# Reading nanobody substitutions against an RPN8/RPN11 protein

The target is the JAMM-motif proteasome lid subunit RPN8/RPN11 from Thermoactinomycetaceae.

Target sequence: MAIPTITIGADVIRELEAHCLREKPFEGCGILAGSGNRITRFFPIPNRDRSPHSFSFEPRAYLSTLKQVRQEQLELLGIVHSHPCTDPHPSTRDIREWHYPQLISWILSLKGDQPRLSAYYIRDGQVIPVIYLVKDGSSDRME

Starting nanobody, numbered sequentially along the chain: QVQLQESGGGLVQPGGSLRLSCAASGTSDFYLFTGWYRQAPGKERELVASIEALGITNYAESVEGRFTISRDNVKNTLYLQMNSLKPEDTAMYYCRDFIDDSWGQGTQVTVSS

Predicted structure:
């Protein structure tokens, strides 16, 4: 079975990194959207938990984001959150609280000097790594 | 336009169970934010349960522990499992898509004492 290659814009990564760095020491979070296998937008969402170890979306911002995703005819393709101090692997909490096996879970680690971004499907408690490609330039369009 | 069709209502004795279904058409992203409401005669429509894209659920206090909202995103279908039914659960039950503020036509649940 062929697994489609996921692409994500370089500017999208810079935007989510900037957001998550600003949210330290708390986990930053948001939504990744685009078309098919191409992630072209990041929507930052305030972390209601205000915690370095967990996240939940602030409800009004989350609903507003979901309306914008449908309104702009984008697909919700992933959810991103940061690990301010740990590797970019899903925690036990991340696995337990993931209820959407068709979405990719993106985790940005801010541990050490260089951010590391990893992506996973989480299905029936199983963590399945996702390979992705970073695209330059044209994927940076704001919509 | 999102179109919603509920099914699974009926007459049941107190303590019994029912499972409601809501099939959505006209969208591929019904999963984003959906829920169940109910309206008893002479009362306002009230939220029973909701579920959103991350799987976070909310329940009315009166049904928590007895009702379970779930979904099948492949079938574009929302469910409400209702256990330990009480006469006060008697109502017309409606499915809602929160994004478009769309409603189904409802399915009647009657719990006879």
């Amino acid at each position: 079975m062929a697994i489609p290659t996921i692409t994500i814009g370089a500017d999208v990564i810079r935007e989510l990194e900037a957001h998550c760095l600003r949210e330290k020491p708390f986990e930053g979070c948001g939504i990744l959207a685009g078309s098919g296998n191409r992630i072209t937008r990041f929507f930052p969402i305030p972390n209601r938990d205000r915690s370095p170890h967990s996240f939940s979306f602030e409800p009004r911002a989350y609903l507003s984001t979901l309306k914008q995703v449908r309104q702009e005819q984008l697909e919700l393709l992933g959810i991103v959150h940061s690990h301010p101090c740990t590797d970019p692997h899903p925690s036990t909490r991340d696995i337990r609280e993931w209820h959407y096996p068709q979405l990719i879970s993106w985790i940005l680690s801010l541990k050490g000097d260089q951010p590391r971004l990893s992506a996973y499907y989480i299905r029936d408690g199983q963590v399945i790594p996702v390979i992705y490609l970073v695209k330059d330039g044209s994927s940076d369009r704001m919509e | 336009q999102v179109q919603l069709q509920e099914s699974g209502g009926g007459l049941v004795q107190p303590g019994g169970s029912l499972r409601l279904s809501c099939a959505a058409s006209g969208t591929s992203d019904f999963y984003l934010f959906t829920g169940w409401y109910r309206q008893a005669p002479g009362k306002e429509r009230e939220l029973v349960a909701s579920i959103e894209a991350l799987g976070i659920t909310n329940y009315a206090e009166s049904v928590e522990g007895r009702f379970t909202i779930s979904r099948d995103n492949v079938k574009n279908t929302l469910y409400l499992q209702m256990n330990s039914l009480k006469p006060e659960d008697t109502a017309m039950y409606y499915c809602r898509d929160f994004i478009d503020d769309s409603w189904g036509q409802g399915t009647q649940v009657t719990v006879s004492s």

All structures and binding outcomes here are computer predictions rather than laboratory measurements.

## 1. Y31->R + D97->P

Problem: The binder's Y31 (CDR1) grazes target L76, and its D97 (CDR3) forms a salt bridge with target R70. How do arginine and proline fare?

Solution: Predicted affinity decreases sharply, so the starting design remains the parent sequence. The mutant cannot be placed reliably. Positive charge near R70 or a proline-constrained loop could be responsible.

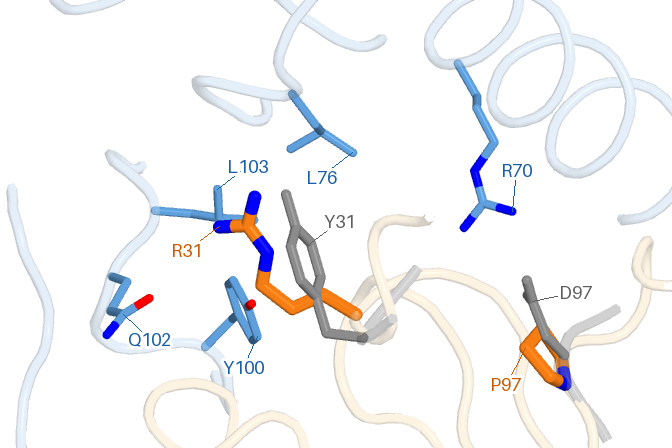
Y31->R + D97->P on the earlier pose near target R70 and L76, with old side chains gray, new ones orange and target residues blue. Only one of the repeated predictions is pictured each time, with dashes for its possible hydrogen bonds; some don't hold up in repeat predictions, and the text doesn't count them.

## 2. A53->I

Problem: In CDR2, the binder's A53 only brushes target Y62 and L76. What does a larger side chain do?

Solution: Predicted affinity increases, making this the parent sequence. I53 nestles against target F57, Y62, I79 and Y100, probably filling hydrophobic space that alanine leaves empty. The pose shifts: binder L32 gains a backbone hydrogen bond to Y62, while D97 loses its salt bridge.

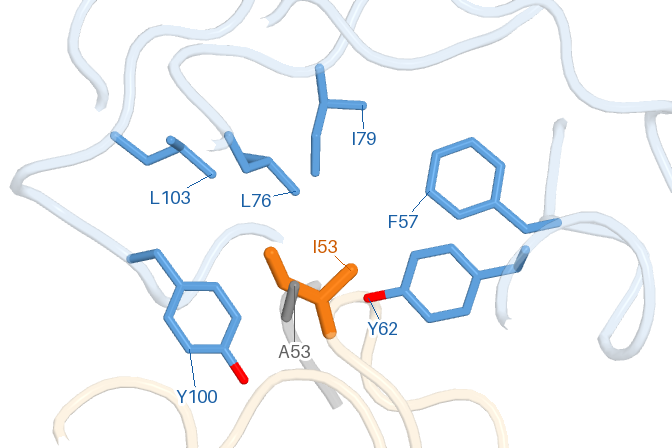
A53->I among target F57, Y62, I79 and Y100.

## 3. E52->D + I53->A

Problem: Binder E52 rests on target Y62, beside I53 in its hydrophobic cluster. What if both are shortened?

Solution: The predicted effect is negative, and the parent sequence stays. The binder shifts and D52 hydrogen-bonds to Y62, but A53 only skims the target. Undoing the previous substitution is the likely cost.

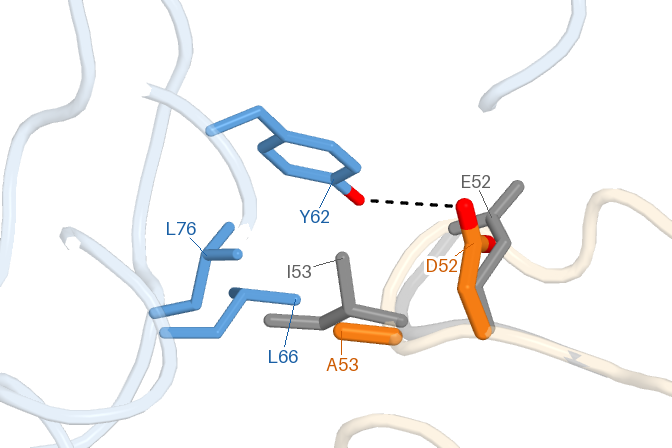
E52->D + I53->A near target Y62, L66 and L76, with the old binder on the new pose.

## 4. I56->L + D100->F

Problem: Binder I56 (CDR2) contacts target S56, and binder D100 (CDR3) pairs with target R70. How do leucine and phenylalanine compare?

Solution: Predicted affinity decreases, and neither is kept. L56 moves to target R48, F100 leans on R70 without a salt bridge, and binder N73 loses its hydrogen bond to target Y100. Either substitution could be responsible.

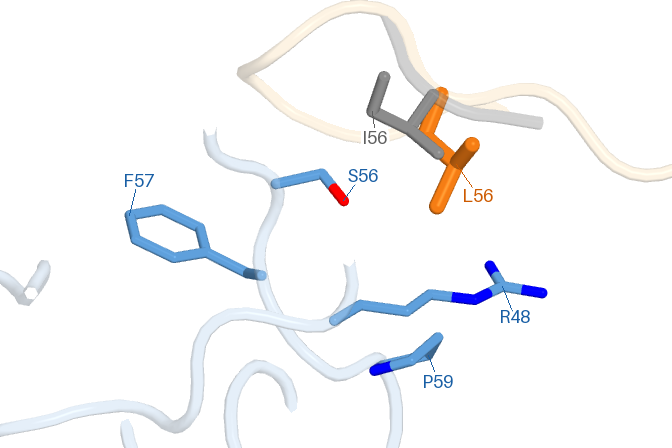
I56->L near target R48 and S56.

## 5. E52->H + F98->L

Problem: Binder E52 lies against target Y62, and F98 (CDR3) against target L63. What happens with histidine and leucine?

Solution: The effect on predicted affinity is strongly negative, leaving the parent sequence in place. No dependable pose emerges, so contacts cannot explain the loss.

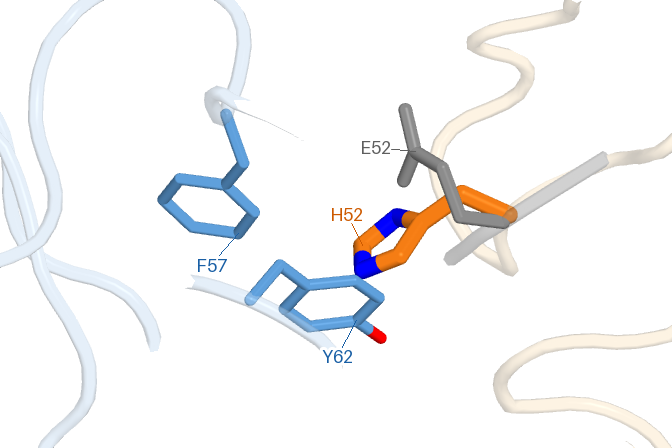
E52->H on the earlier pose beside target F57 and Y62.

## 6. F33->Y + I99->V

Problem: Binder F33 (CDR1) covers target Y62 and L63, while I99 (CDR3) meets target L66. Does adding a hydroxyl and trimming a methyl matter?

Solution: Yes, predicted affinity increases, and both substitutions join the parent sequence. Y33 and V99 keep the same partners on the target helix. A subtly better fit is possible, but the contacts reveal no cause.

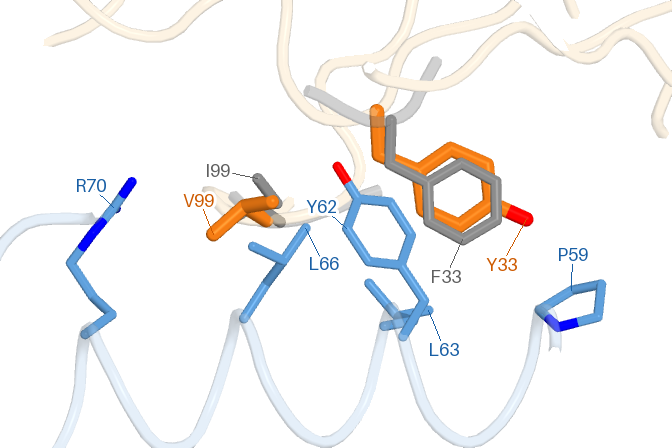
F33->Y + I99->V against target Y62, L63 and L66.

## 7. Y33->V + L54->F

Problem: Binder Y33 sits on target Y62 and L63, and L54 (CDR2) lies along target F55, S56 and F57. What if the first shrinks and the second grows?

Solution: A large decrease in predicted affinity rules this mutant out. V33 keeps its partners and F54 retains F55 and F57, but binder I53 loses target I79 and binder L32 loses its bond to Y62. The altered shapes may unseat the hydrophobic core, despite new CDR3 contacts.

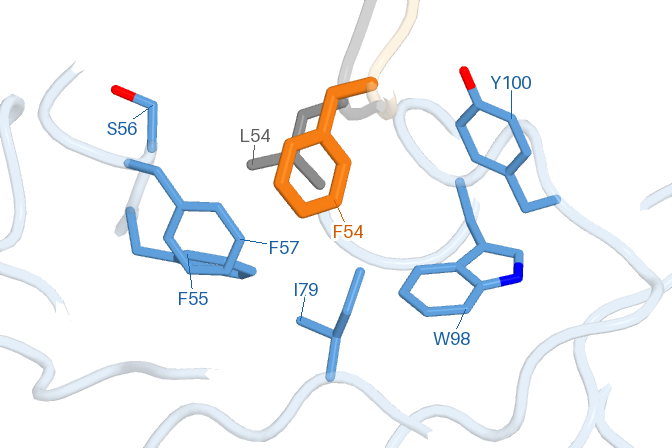
L54->F near target F55, F57 and I79.

## 8. N58->D + D100->T

Problem: Binder N58 (CDR2) has no lasting partner, while binder D100 pairs with target R70. What does relocating the negative charge do?

Solution: The predicted effect is positive, giving a new parent sequence. D58 forms a salt bridge with target R48. T100 hardly reaches R70, and binder D29 loses its bridge there too. R48 may be the more useful partner for an acid, though neither substitution is tested alone.

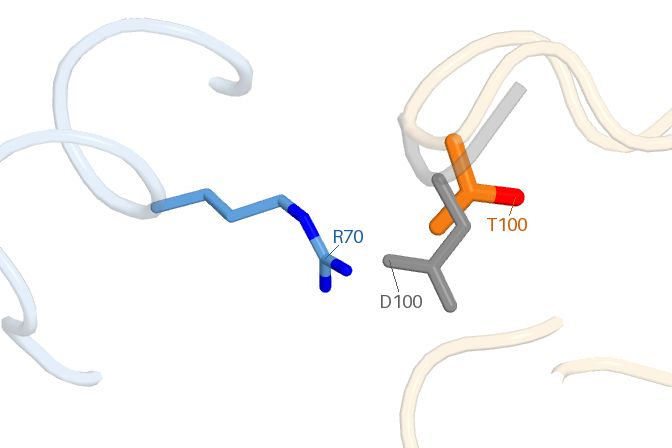
D100->T beside target R70.

## 9. E52->F + V99->W

Problem: Binder E52 touches target Y62, and V99 touches target L66. How do large aromatics fare here?

Solution: Predicted affinity decreases steeply, so the parent sequence stands. F52 adds target P59, and W99 adds V69 and R70, but the pose shifts. Binder D58 loses R48 and Y33 loses Y62, suggesting that the bulk displaces useful contacts.

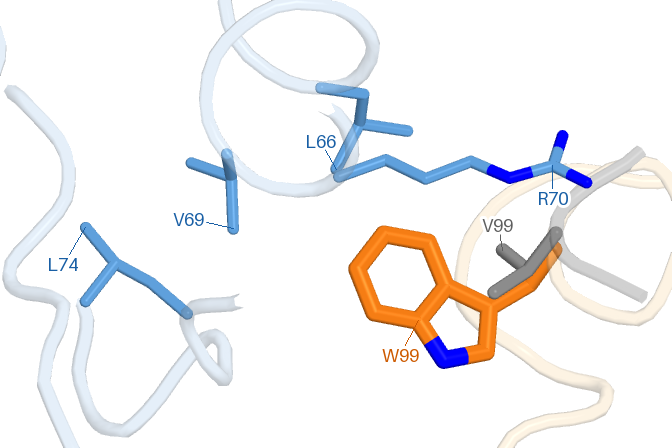
V99->W near target L66, V69 and R70, with the old binder on the new pose.

## 10. G55->N + F98->E

Problem: Binder G55 (CDR2) makes no consistent contact, and F98 leans on target L63. What do polar replacements bring?

Solution: Predicted affinity is essentially unchanged, and the parent sequence is retained. N55 hydrogen-bonds to target H99, while E98 still reaches L63. Both substitutions may be neutral, or their effects may cancel.

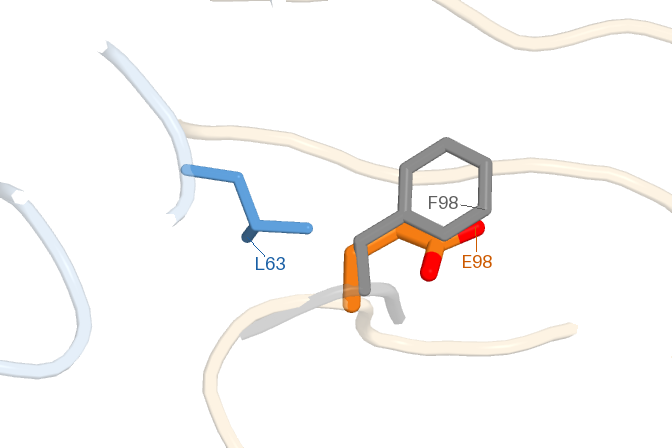
F98->E beside target L63.

## 11. E52->D + L54->P

Problem: Binder E52 contacts target Y62, and L54 contacts target F55 and F57. What follows from a shorter acid and a proline?

Solution: The predicted effect is strongly negative, and the mutant is dropped. D52 stays on Y62. P54 keeps F57 and makes a backbone hydrogen bond with target H99, but loses F55. Reduced hydrophobic coverage or a stiffer loop may outweigh that bond.

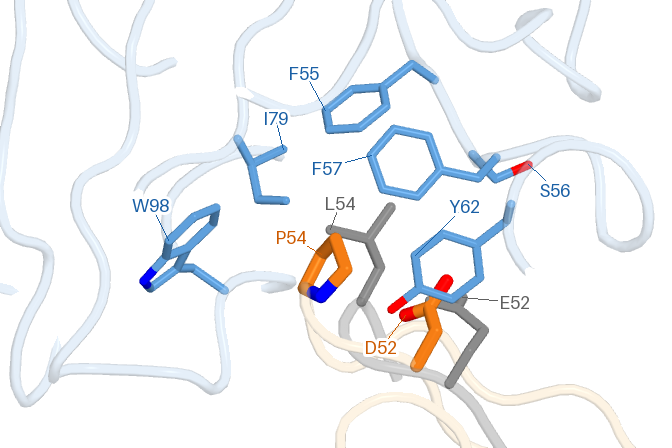
E52->D + L54->P near target F55, F57 and Y62.

## 12. I53->A + D58->E

Problem: Binder I53 sits among target F57, Y62, I79 and Y100, and D58 pairs with target R48. What if one is shortened and the other lengthened?

Solution: Predicted affinity decreases greatly, and the parent sequence holds. A53 makes backbone hydrogen bonds to Y62 and Y100 but gives up the packing, while E58 only grazes target R48 and P59. Both losses plausibly contribute.

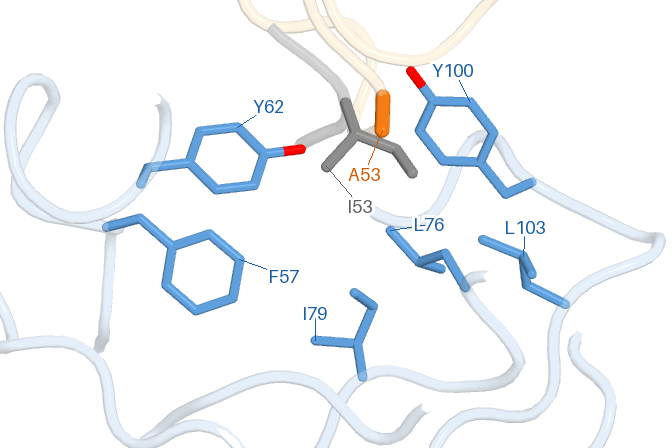
I53->A among target F57, Y62, I79 and Y100.

## 13. D101->V

Problem: In CDR3, binder D101 forms a salt bridge with target K67. What does valine do in its place?

Solution: This substitution alone has a large negative effect on predicted affinity and is discarded. The model finds no convincing pose. Valine cannot balance the lysine's charge, so the bridge probably matters, although aspartate may also support the loop's shape.

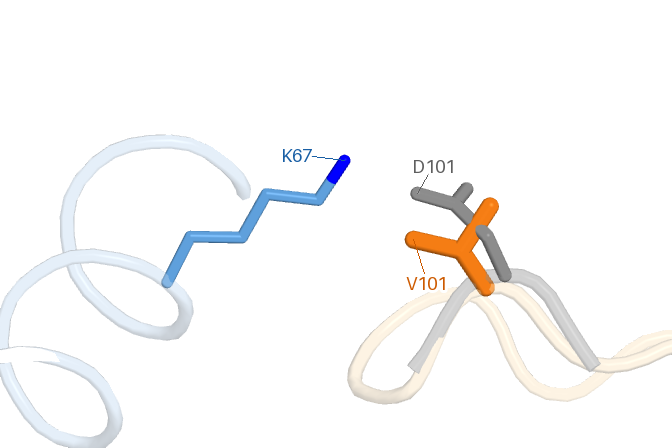
D101->V on the earlier pose beside target K67.

## 14. S28->K + E52->D

Problem: Binder S28 (CDR1) has no regular partner, and E52 rests on target Y62. How does lysine combine with aspartate?

Solution: Predicted affinity increases, and the mutant becomes the parent sequence. K28 lightly contacts target E75, and D52 stays on Y62. Binder I53 gains a backbone hydrogen bond to Y62, and L54 reaches target I79. CDR2 may settle more snugly, which would point to the accompanying substitutions as the trouble in mutants 3 and 11, but K28 could also contribute.

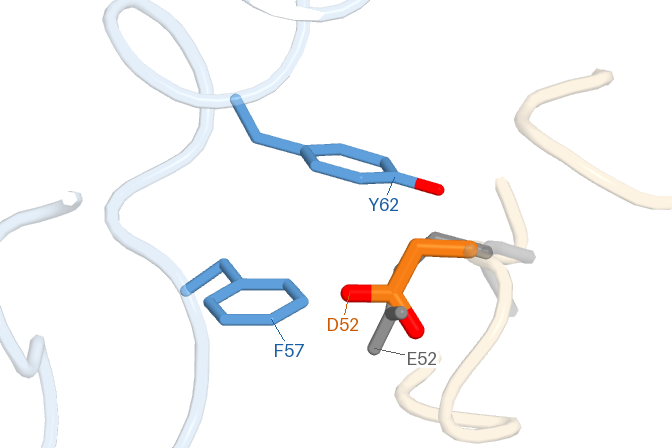
E52->D beside target F57 and Y62.

## 15. Y31->D + T34->S

Problem: In CDR1, binder Y31 now lies against target Y100, while T34 makes no stable contact. What do aspartate and serine change?

Solution: Predicted affinity decreases sharply, and the parent sequence is kept. Binder D31 and D29 form salt bridges with target R70, and S34 stays unengaged. The CDR2 contacts just gained disappear, as does the hydrogen bond from binder R71 to target Y100. The bridges apparently cannot compensate.

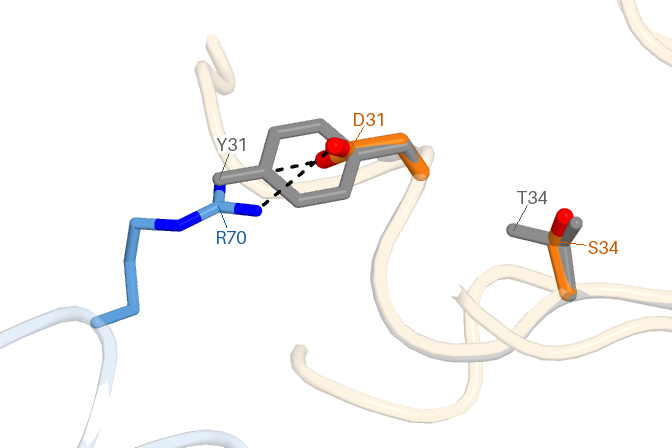
Y31->D + T34->S near target R70, with the old binder on the new pose.

## What the predictions favor

Mutant 14 is the best overall, with a confidently modelled interface and much higher predicted affinity than the start. It carries S28->K + F33->Y + E52->D + A53->I + N58->D + I99->V + D100->T.

Final sequence: QVQLQESGGGLVQPGGSLRLSCAASGTKDFYLYTGWYRQAPGKERELVASIDILGITDYAESVEGRFTISRDNVKNTLYLQMNSLKPEDTAMYYCRDFVTDSWGQGTQVTVSS

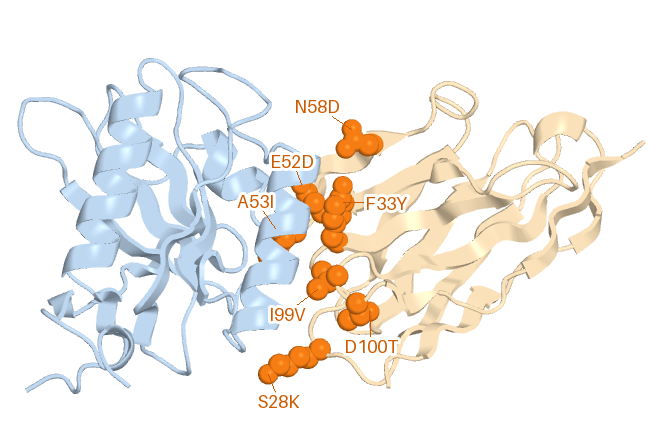
The final complex, with the target pale blue, the binder pale orange and substituted side chains as orange spheres.

The predictions favor aliphatic side chains in CDR2: I53 among target F57, Y62, L76, I79 and Y100, and L54 against F55, F57 and I79. Position 53 has the clearest evidence. Along the target helix, they favor an aromatic at binder position 33 over Y62 and L63, a compact hydrophobe at 99 against L66, and a short acid at 52 beside Y62. Target Y100 is held by binder Y31 and hydrogen bonds from framework R71 and N73.

Acids appear most useful at binder 101, facing target K67, and at 58, facing R48. Salt bridges to target R70 seem dispensable.

Avoid shrinking binder I53 or removing D101's charge. Paired substitutions also argue, less directly, against rings at 52 or 54, tryptophan at 99, and charges at 31. New contacts seldom seem to pay when they disturb the packing around target Y62.